# Shaping a minibinder for N-(5'-phosphoribosyl)anthranilate isomerase

The target is N-(5'-phosphoribosyl)anthranilate isomerase.

Target sequence: MNSYKSNSSKQSCKVKICGTTSIHDACLAADAGADYSGILVDVAVSERSLSTSQAVEIASASPIPTVLLLYNRTTSDIHEAVSKIRPFAVQLLGTETPQQVEELRHLVTCQLWKSVYLPAGNPENVNTPAVREQMQAYCDAGADFLLFDSVDMSVDPPRYGGTGKTCDWNVAAELIAESPLPVFFAGGIRPDNVKSAIETIAPYGIDLCSGVEASKGVKDKQKLAHLMEQVEKSQNP

Starting binder: NLEELLAQMEEVAAAIERAEEEIARVIEENPGRLDSDEDVIAELRRLDLGLAALERTYRRAAFKAEQEARRQ

Folding the sequences together gives this model.
Amino acid sequence: MNSYKSNSSKQSCKVKICGTTSIHDACLAADAGADYSGILVDVAVSERSLSTSQAVEIASASPIPTVLLLYNRTTSDIHEAVSKIRPFAVQLLGTETPQQVEELRHLVTCQLWKSVYLPAGNPENVNTPAVREQMQAYCDAGADFLLFDSVDMSVDPPRYGGTGKTCDWNVAAELIAESPLPVFFAGGIRPDNVKSAIETIAPYGIDLCSGVEASKGVKDKQKLAHLMEQVEKSQNP
Amino acid sequence: NLEELLAQMEEVAAAIERAEEEIARVIEENPGRLDSDEDVIAELRRLDLGLAALERTYRRAAFKAEQEARRQ
């Protein structure tokens, strides 16, 4: 009996806890009131990346919907991973094209989420017309959600996601206000800044990983509780 | 009013999602082992994809309506 789901208010900011590496941590996120749990599979650069079999075990036991994070895999590989893990959604982390999203749309029933990267730092570095065009292209291809994350162009090769750096919140807010799809916001979110982030950006939801961890890949119950308290406060200013 | 409309649309979307989940569950519990079973499973997969497409269309309409409300 998992009846923790109370009569939550509609229109509330959703919360995705990413980088889940154990059933215990999926349950901690659920108990705290998070809406989604993210699992990375075969993402070579991620210290939180799991095998397919580990993801199957966690996804099947998770009390909240699982989002499967994949990076630049072939359509066939993605279809196979979805068939085995049976996630609520796949989040495409890489440079997957709208063409590939359209192909997947005809093969899988789960939601398709696409990461869209904004340069960290100076807002003048963001080509907002190009980003809007990209967002519309993924919408037309059949994506269900977009997720803003940061890219660190100061390193070679550029680092996509997991940078710990934030993009300009006002730029994100502008893009979200006119977005054809609901948008999750990621990139440097922590319990101590999430209320301000939500109030400034007005995203559909927030996504965070290390900001609620005791150590890499291990969630912290108290940080999760603090996060959710701050999210709640953003709903009742 | 718009809030009532959005609530009604959400109820319809939830019903579609439940139907899709039931078809997905039947597929999962009955892997094809015979040719006739595989034909039936293939038809159920096509229905499953169709329901998912319908739910997606409905959710996009709801999102548009909600965005219009936030701009006012």

Nothing here was measured in the lab; all structures and binding effects are computational predictions.

## Trial 1

The binder's second helix receives D48->N, L49->M, R60->M and F63->I. D48 brushes target T109, and L49 grazes target H106 through T109. Binder R60 hydrogen-bonds to the target backbone at C139 and A143, while F63 rests on target P180, L181 and P182.

From what the model says, the combination likely diminishes binding. No reliable pose emerges to explain why. The starting design remains the current lead, and only a predicted improvement replaces it.

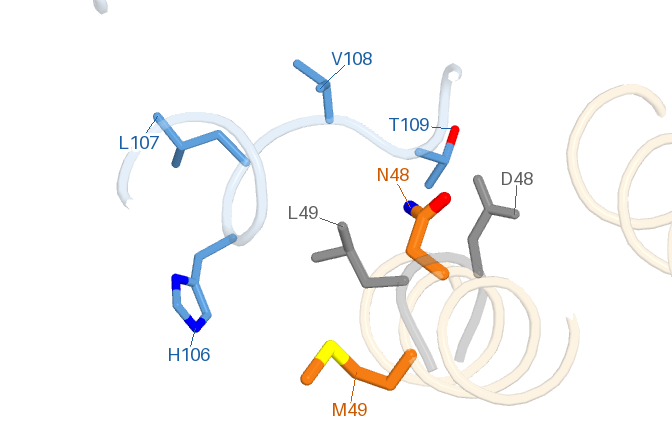
L49->M and D48->N overlaid on the earlier pose near target H106 through T109, with old side chains gray, new ones orange and target residues blue. Each close-up shows one of several predicted models, with close polar atoms joined by dashes; the discussion ignores those that don't recur across predictions.

## Trial 2

R56->H replaces an arginine lying against the like-charged target R105, and R60->W replaces the one bonded to target C139 and A143.

Judged against the current lead, this variant's predicted hold is far looser. Its placement is uncertain, though the rings may fit poorly where flexible chains sat.

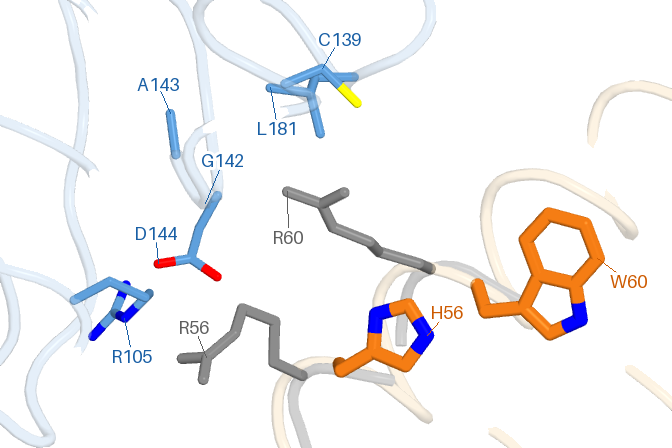
R56->H and R60->W overlaid on the earlier pose near target R105, C139 and D144.

## Trial 3

R60->W now comes with Q67->S, which shortens a glutamine skimming target I176, A177 and S179.

The pair is predicted to leave the binder much less able to bind. There is no dependable pose, but the repeat casts suspicion on tryptophan's bulk.

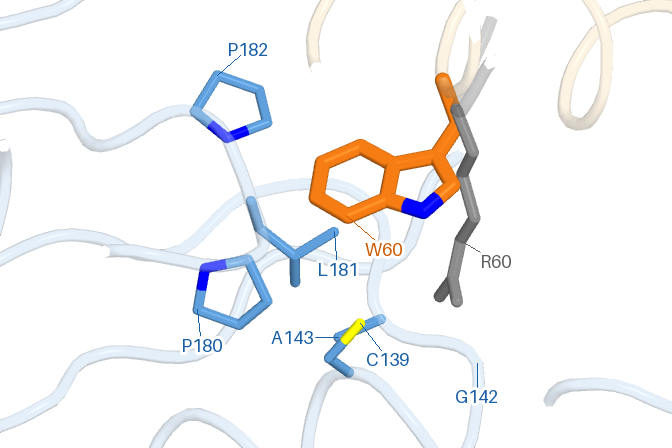
R60->W overlaid on the earlier pose near target C139, A143 and L181.

## Trial 4

R60->V and F63->L put smaller aliphatic side chains at the positions touching target C139 and A143, and P180 through P182, respectively.

Benchmarked against the current lead, the variant ranks far lower for predicted binding. It cannot be placed confidently; shrinking two neighboring contacts may leave too little surface to grip with.

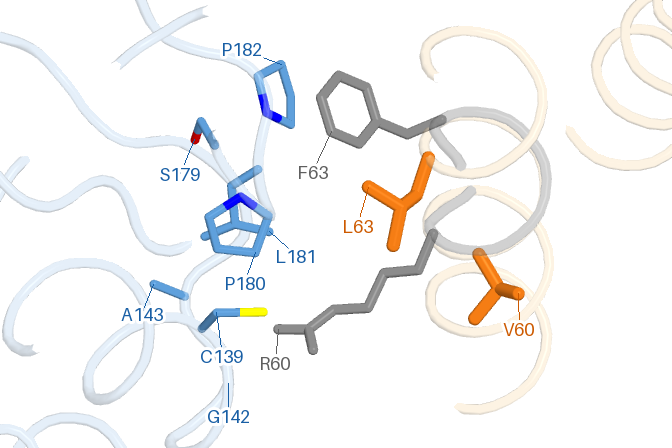
R60->V and F63->L overlaid on the earlier pose near target C139 and P180 through P182.

## Trial 5

E17->A trims a first-helix glutamate that grazes target F88, while A52->L enlarges an alanine nestled against target T109.

As a result, predicted affinity is lost. The pose is unresolved, but leucine may need more room than T109 allows.

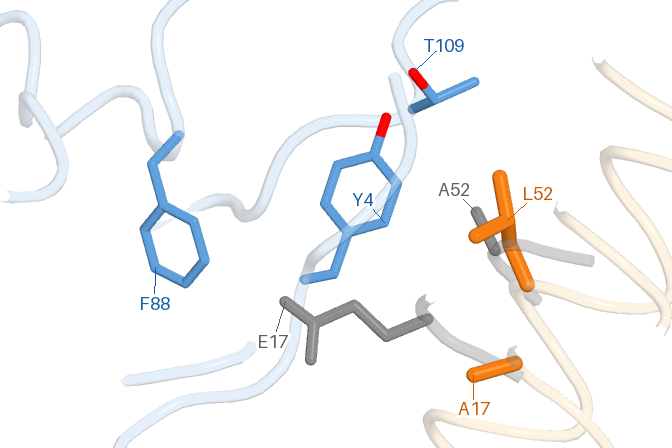
A52->L and E17->A with target Y4, F88 and T109.

## Trial 6

E28->M replaces the salt-bridge partner of target R86, and R60->F replaces the arginine bonded to target C139 and A143.

According to the model, these mutations likely diminish binding sharply. No trustworthy pose results, although an aromatic ring at binder position 60 is again a suspect.

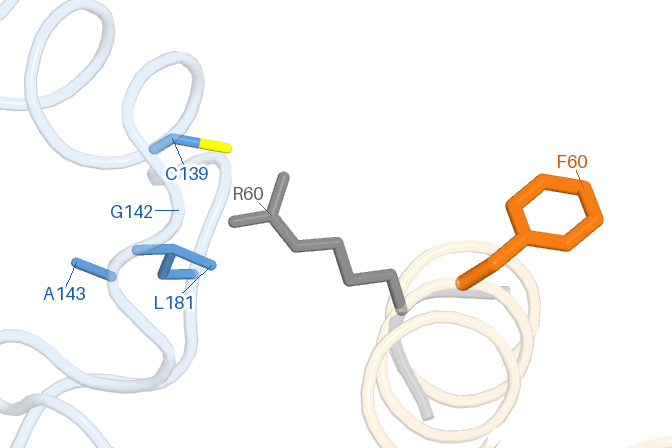
R60->F overlaid on the earlier pose near target C139, G142, A143 and L181.

## Trial 7

This trial combines L49->H, A52->K, F63->M and R71->V. Binder L49 and A52 sit by target T109, F63 covers target P180 through P182, and R71 has no lasting partner.

The modelled hold is far looser than the current lead's. Without a clear pose the cause is uncertain, but polar replacements may spoil the nonpolar packing around T109.

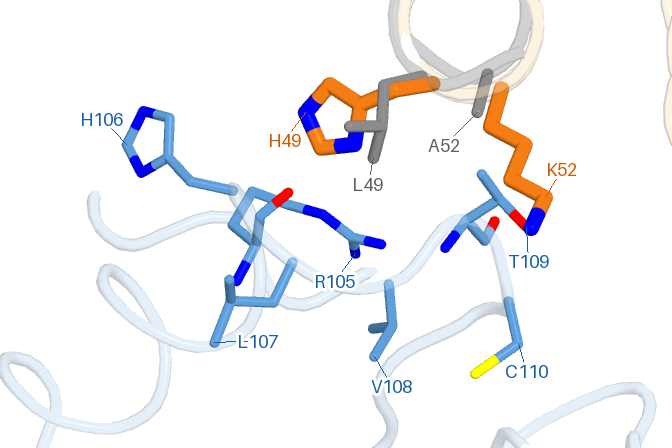
L49->H and A52->K overlaid on the earlier pose near target R105 through C110.

## Trial 8

E17->K reverses a charge near target F88, and Q67->R lengthens the side chain skimming target I176, A177 and S179.

The pair is expected to leave the binder better able to bind, and the variant becomes the current lead. K17 only brushes target T109, whereas R67 leans on target A177 and hydrogen-bonds to the backbone of I176 and A177. Arginine suits the exposed carbonyl oxygens at a helix end, a plausible source of the gain, though neither mutation is tested alone.

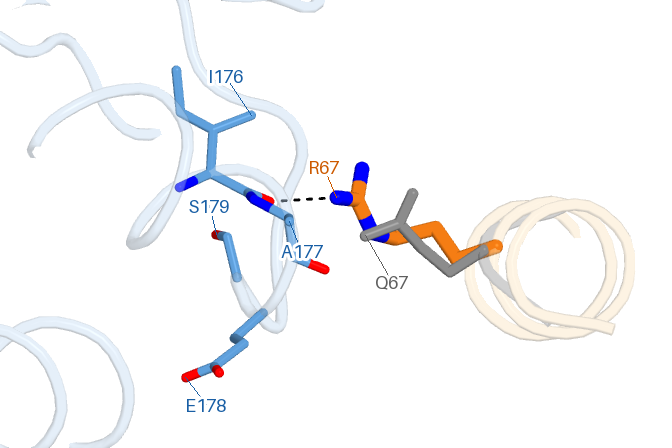
Q67->R beside target I176 through S179.

## Trial 9

R45->Q and E55->Q neutralize two binder residues with no consistent target contact.

Set against the current lead, the variant ranks lower for predicted binding. Neither glutamine finds a partner, and the binder shifts so that its E21 replaces E28 in the salt bridge to target R86. The contacts don't clearly explain the decline.

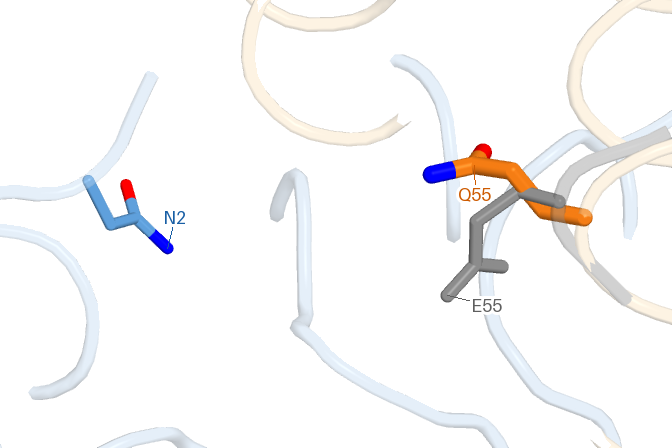
E55->Q near target N2.

## Trial 10

F63->V removes the ring lying on target P180 through P182, and R67->L removes the group bonded to target I176 and A177.

With these changes, computed affinity drops. The binder moves: V63 meets target P182, and both new residues touch target Y204. Fresh polar contacts form elsewhere, but binder E28 loses target R86 and R60 loses its bond to target C139. The ring and arginine probably help hold the helix in register.

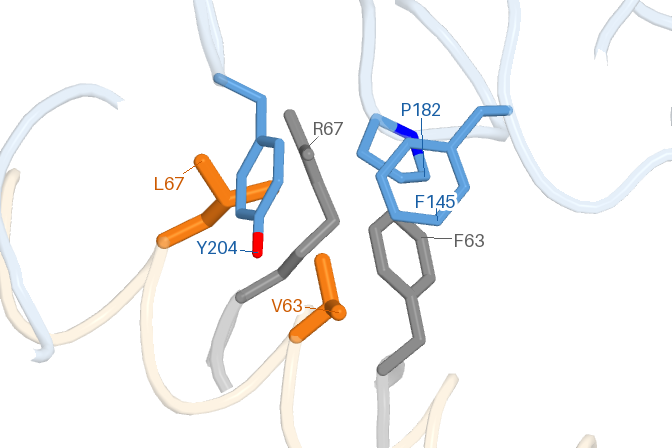
F63->V and R67->L near target F145, P182 and Y204, with the old binder overlaid on the new pose.

## Trial 11

E21->D shortens a side chain that grazes target M1, and E28->Q neutralizes the partner of target R86.

From what the model says, the pair likely has little effect on binding, so it is not kept. D21 has no stable contact, while Q28 still rests on R86 in a shifted pose. The salt bridge seems dispensable, although new packing between binder D48 and target T109 may compensate.

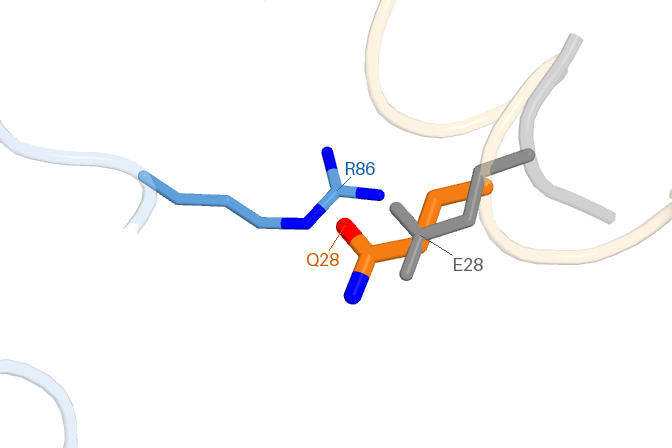
E28->Q beside target R86.

## Trial 12

E3->Q alters a residue with no regular target contact, and R60->L replaces the arginine bonded to target C139 and A143.

Judged against the current lead, the predicted hold is firmer, and both mutations carry forward. Q3 stays unengaged, while L60 settles against target L181. As the binder shifts, its E28 leaves target R86 and its R45 bonds to the backbone of target L107. Binder R56 escapes the repulsion of target R105 and bonds to the backbone at C139 and G142. Leucine may supply a compact hydrophobic fit while R56 takes over the polar work.

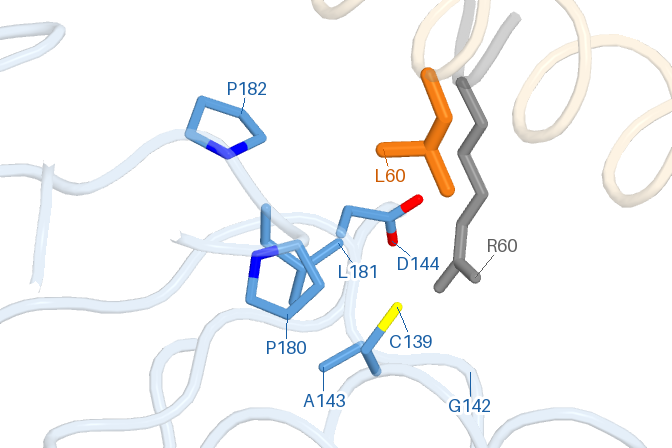
R60->L among target C139, A143 and L181.

## Trial 13

R45->L and R67->G replace two hydrogen-bond donors to the target backbone, the first reaching L107 and the second now reaching A177 and S179.

These mutations are predicted to leave the binder far less able to bind. Neither replacement keeps a contact, and in the altered pose binder L49, L60 and R71 lose interactions too. Both ends of the interface probably loosen, and glycine may also destabilize the helix.

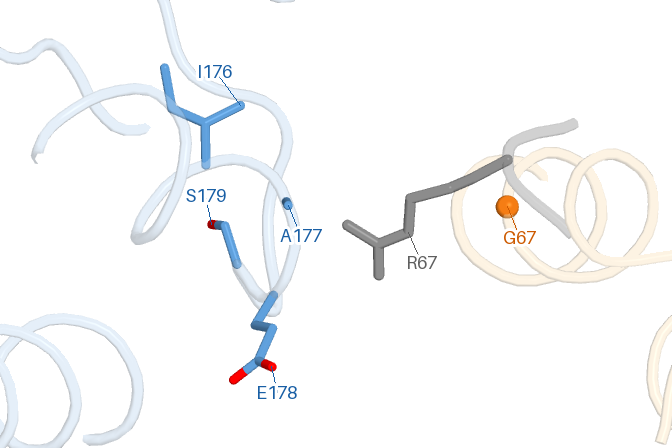
R67->G beside target I176 through S179.

## Trial 14

D48->E extends a residue that brushes target T109, and L49->F enlarges one now seated against target H106, V108 and T109.

Compared with the current lead, the variant ranks lower for computed binding. E48 hydrogen-bonds to target T109 and F49 spreads across H106 through T109, yet binder R45 loses its bond to target L107. The larger side chains may gain local contacts by pushing the helix out of place.

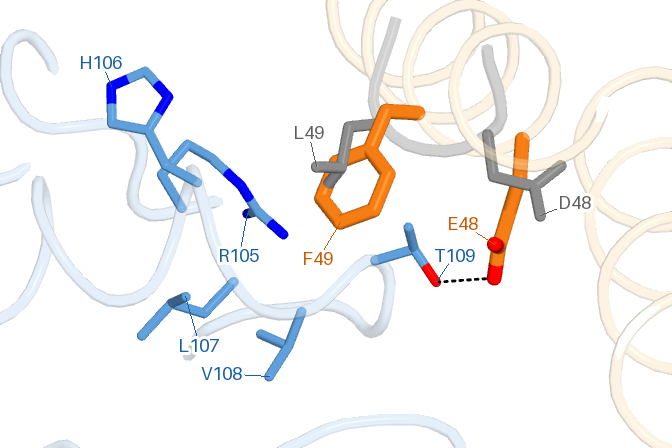
L49->F and D48->E beside target R105 through T109.

## Trial 15

L49->T shortens the leucine on target H106, V108 and T109, while E66->Q neutralizes a residue without a steady partner.

As a result, much predicted affinity is lost. T49 and Q66 only graze target T109 and Q11, respectively. Binder R45 and R67 lose backbone bonds, and R56 slides back toward target R105. Threonine is probably too short and polar to seat the helix.

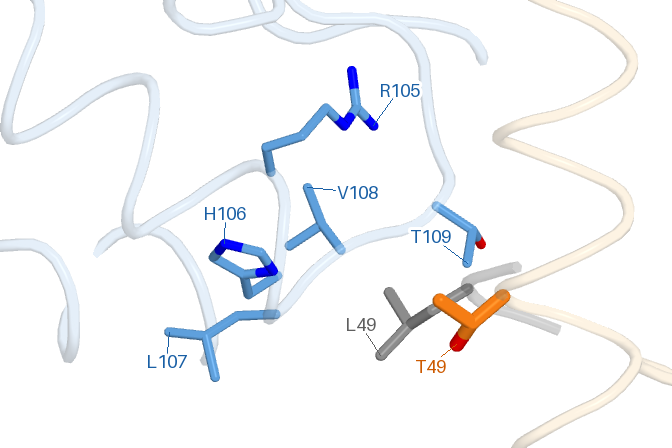
L49->T beside target R105 through T109.

## Trial 16

L60->I moves the branch point of the side chain on target L181, and R67->I replaces the arginine bonded to target A177 and S179.

The model says this pair likely diminishes binding. I60 keeps its contact, but I67 finds none, and binder R71 loses its links to target A177 and E178. That points toward position 67, without clearing I60.

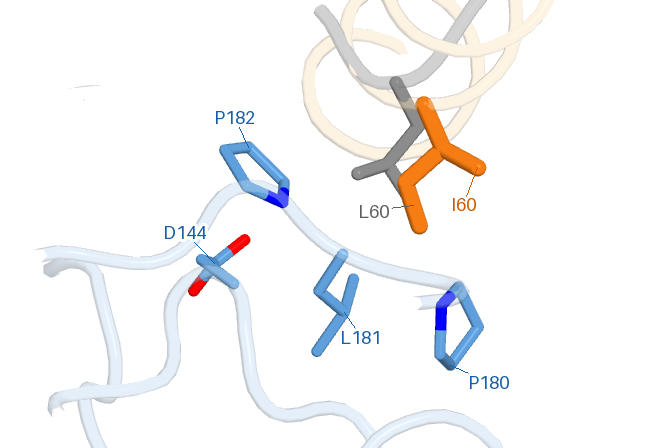
L60->I near target D144 and P180 through P182.

## Trial 17

The mutations are S36->T, R45->Q, D48->R and E66->D. Binder R45 bonds to the backbone of target L107, and D48 brushes target T109. Neither S36, in the binder's loop, nor E66 has a lasting contact.

The predicted hold is firmer than the current lead's, and all four mutations are kept. Q45 preserves the backbone bond, R48 only brushes T109, and T36 and D66 remain unengaged. These essentially unchanged contacts don't explain the gain.

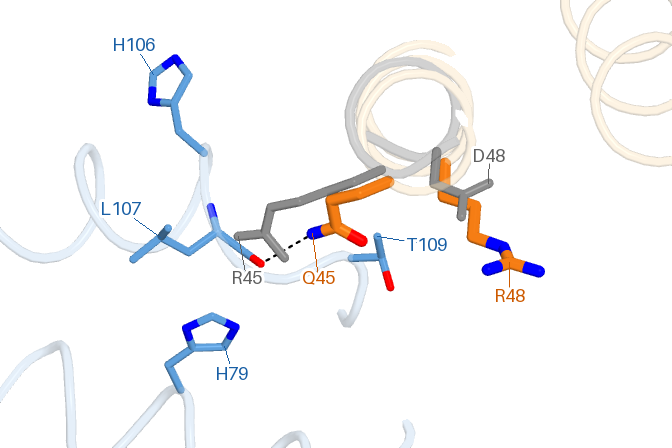
R45->Q and D48->R near target H79, H106, L107 and T109.

## Trial 18

L49->H changes the leucine on target H106, V108 and T109. R56->V replaces an arginine that bonds to the target backbone at C139, G142 and A143 and forms a salt bridge with D144.

The pair is expected to leave the binder far less able to bind, and is dropped. No convincing pose emerges, but valine cannot make arginine's polar contacts, and histidine may pack less well than leucine.

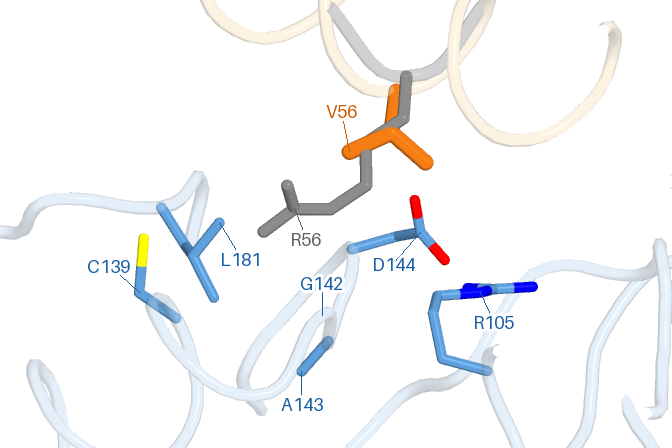
R56->V overlaid on the earlier pose near target C139, G142, A143 and D144.

## What this target wants

The best design comes from trial 17, and its predicted binding is far better than the starting design's. It carries E3->Q, E17->K, S36->T, R45->Q, D48->R, R60->L, E66->D and Q67->R.

Final binder: NLQELLAQMEEVAAAIKRAEEEIARVIEENPGRLDTDEDVIAELQRLRLGLAALERTYRLAAFKADREARRQ

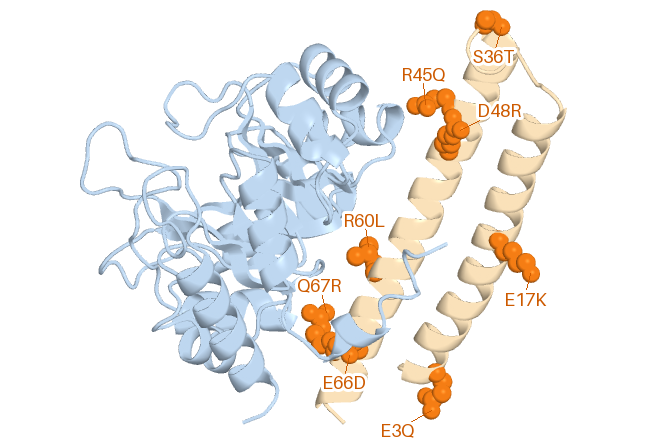
The final complex, with the target pale blue, the binder pale orange and side chains that differ from the start as orange spheres.

The final interface is modelled with confidence and rests mostly on the binder's second helix. The predictions favor well-fitted nonpolar side chains along it: leucine at 49 against target H106, V108 and T109, alanine at 52 against T109, leucine at 60 against L181, and phenylalanine at 63 over L181 and P182. Binder I16 and Y58 add packing on target Y4, though neither is varied.

They also favor long hydrogen-bond donors that reach the target's backbone: glutamine or arginine at binder position 45 for L107, arginine at 56 for C139, G142 and A143, and arginines at 67 and 71 around A177. Binder R56 and R59 pair with the negative charge of target D144.

Because mutations always come in groups, the warnings are inferences. The predictions disfavor aromatic rings at binder position 60, larger residues at 52, polar or aromatic residues at 49, smaller ones at 63, and giving up the arginine at 56 or 67.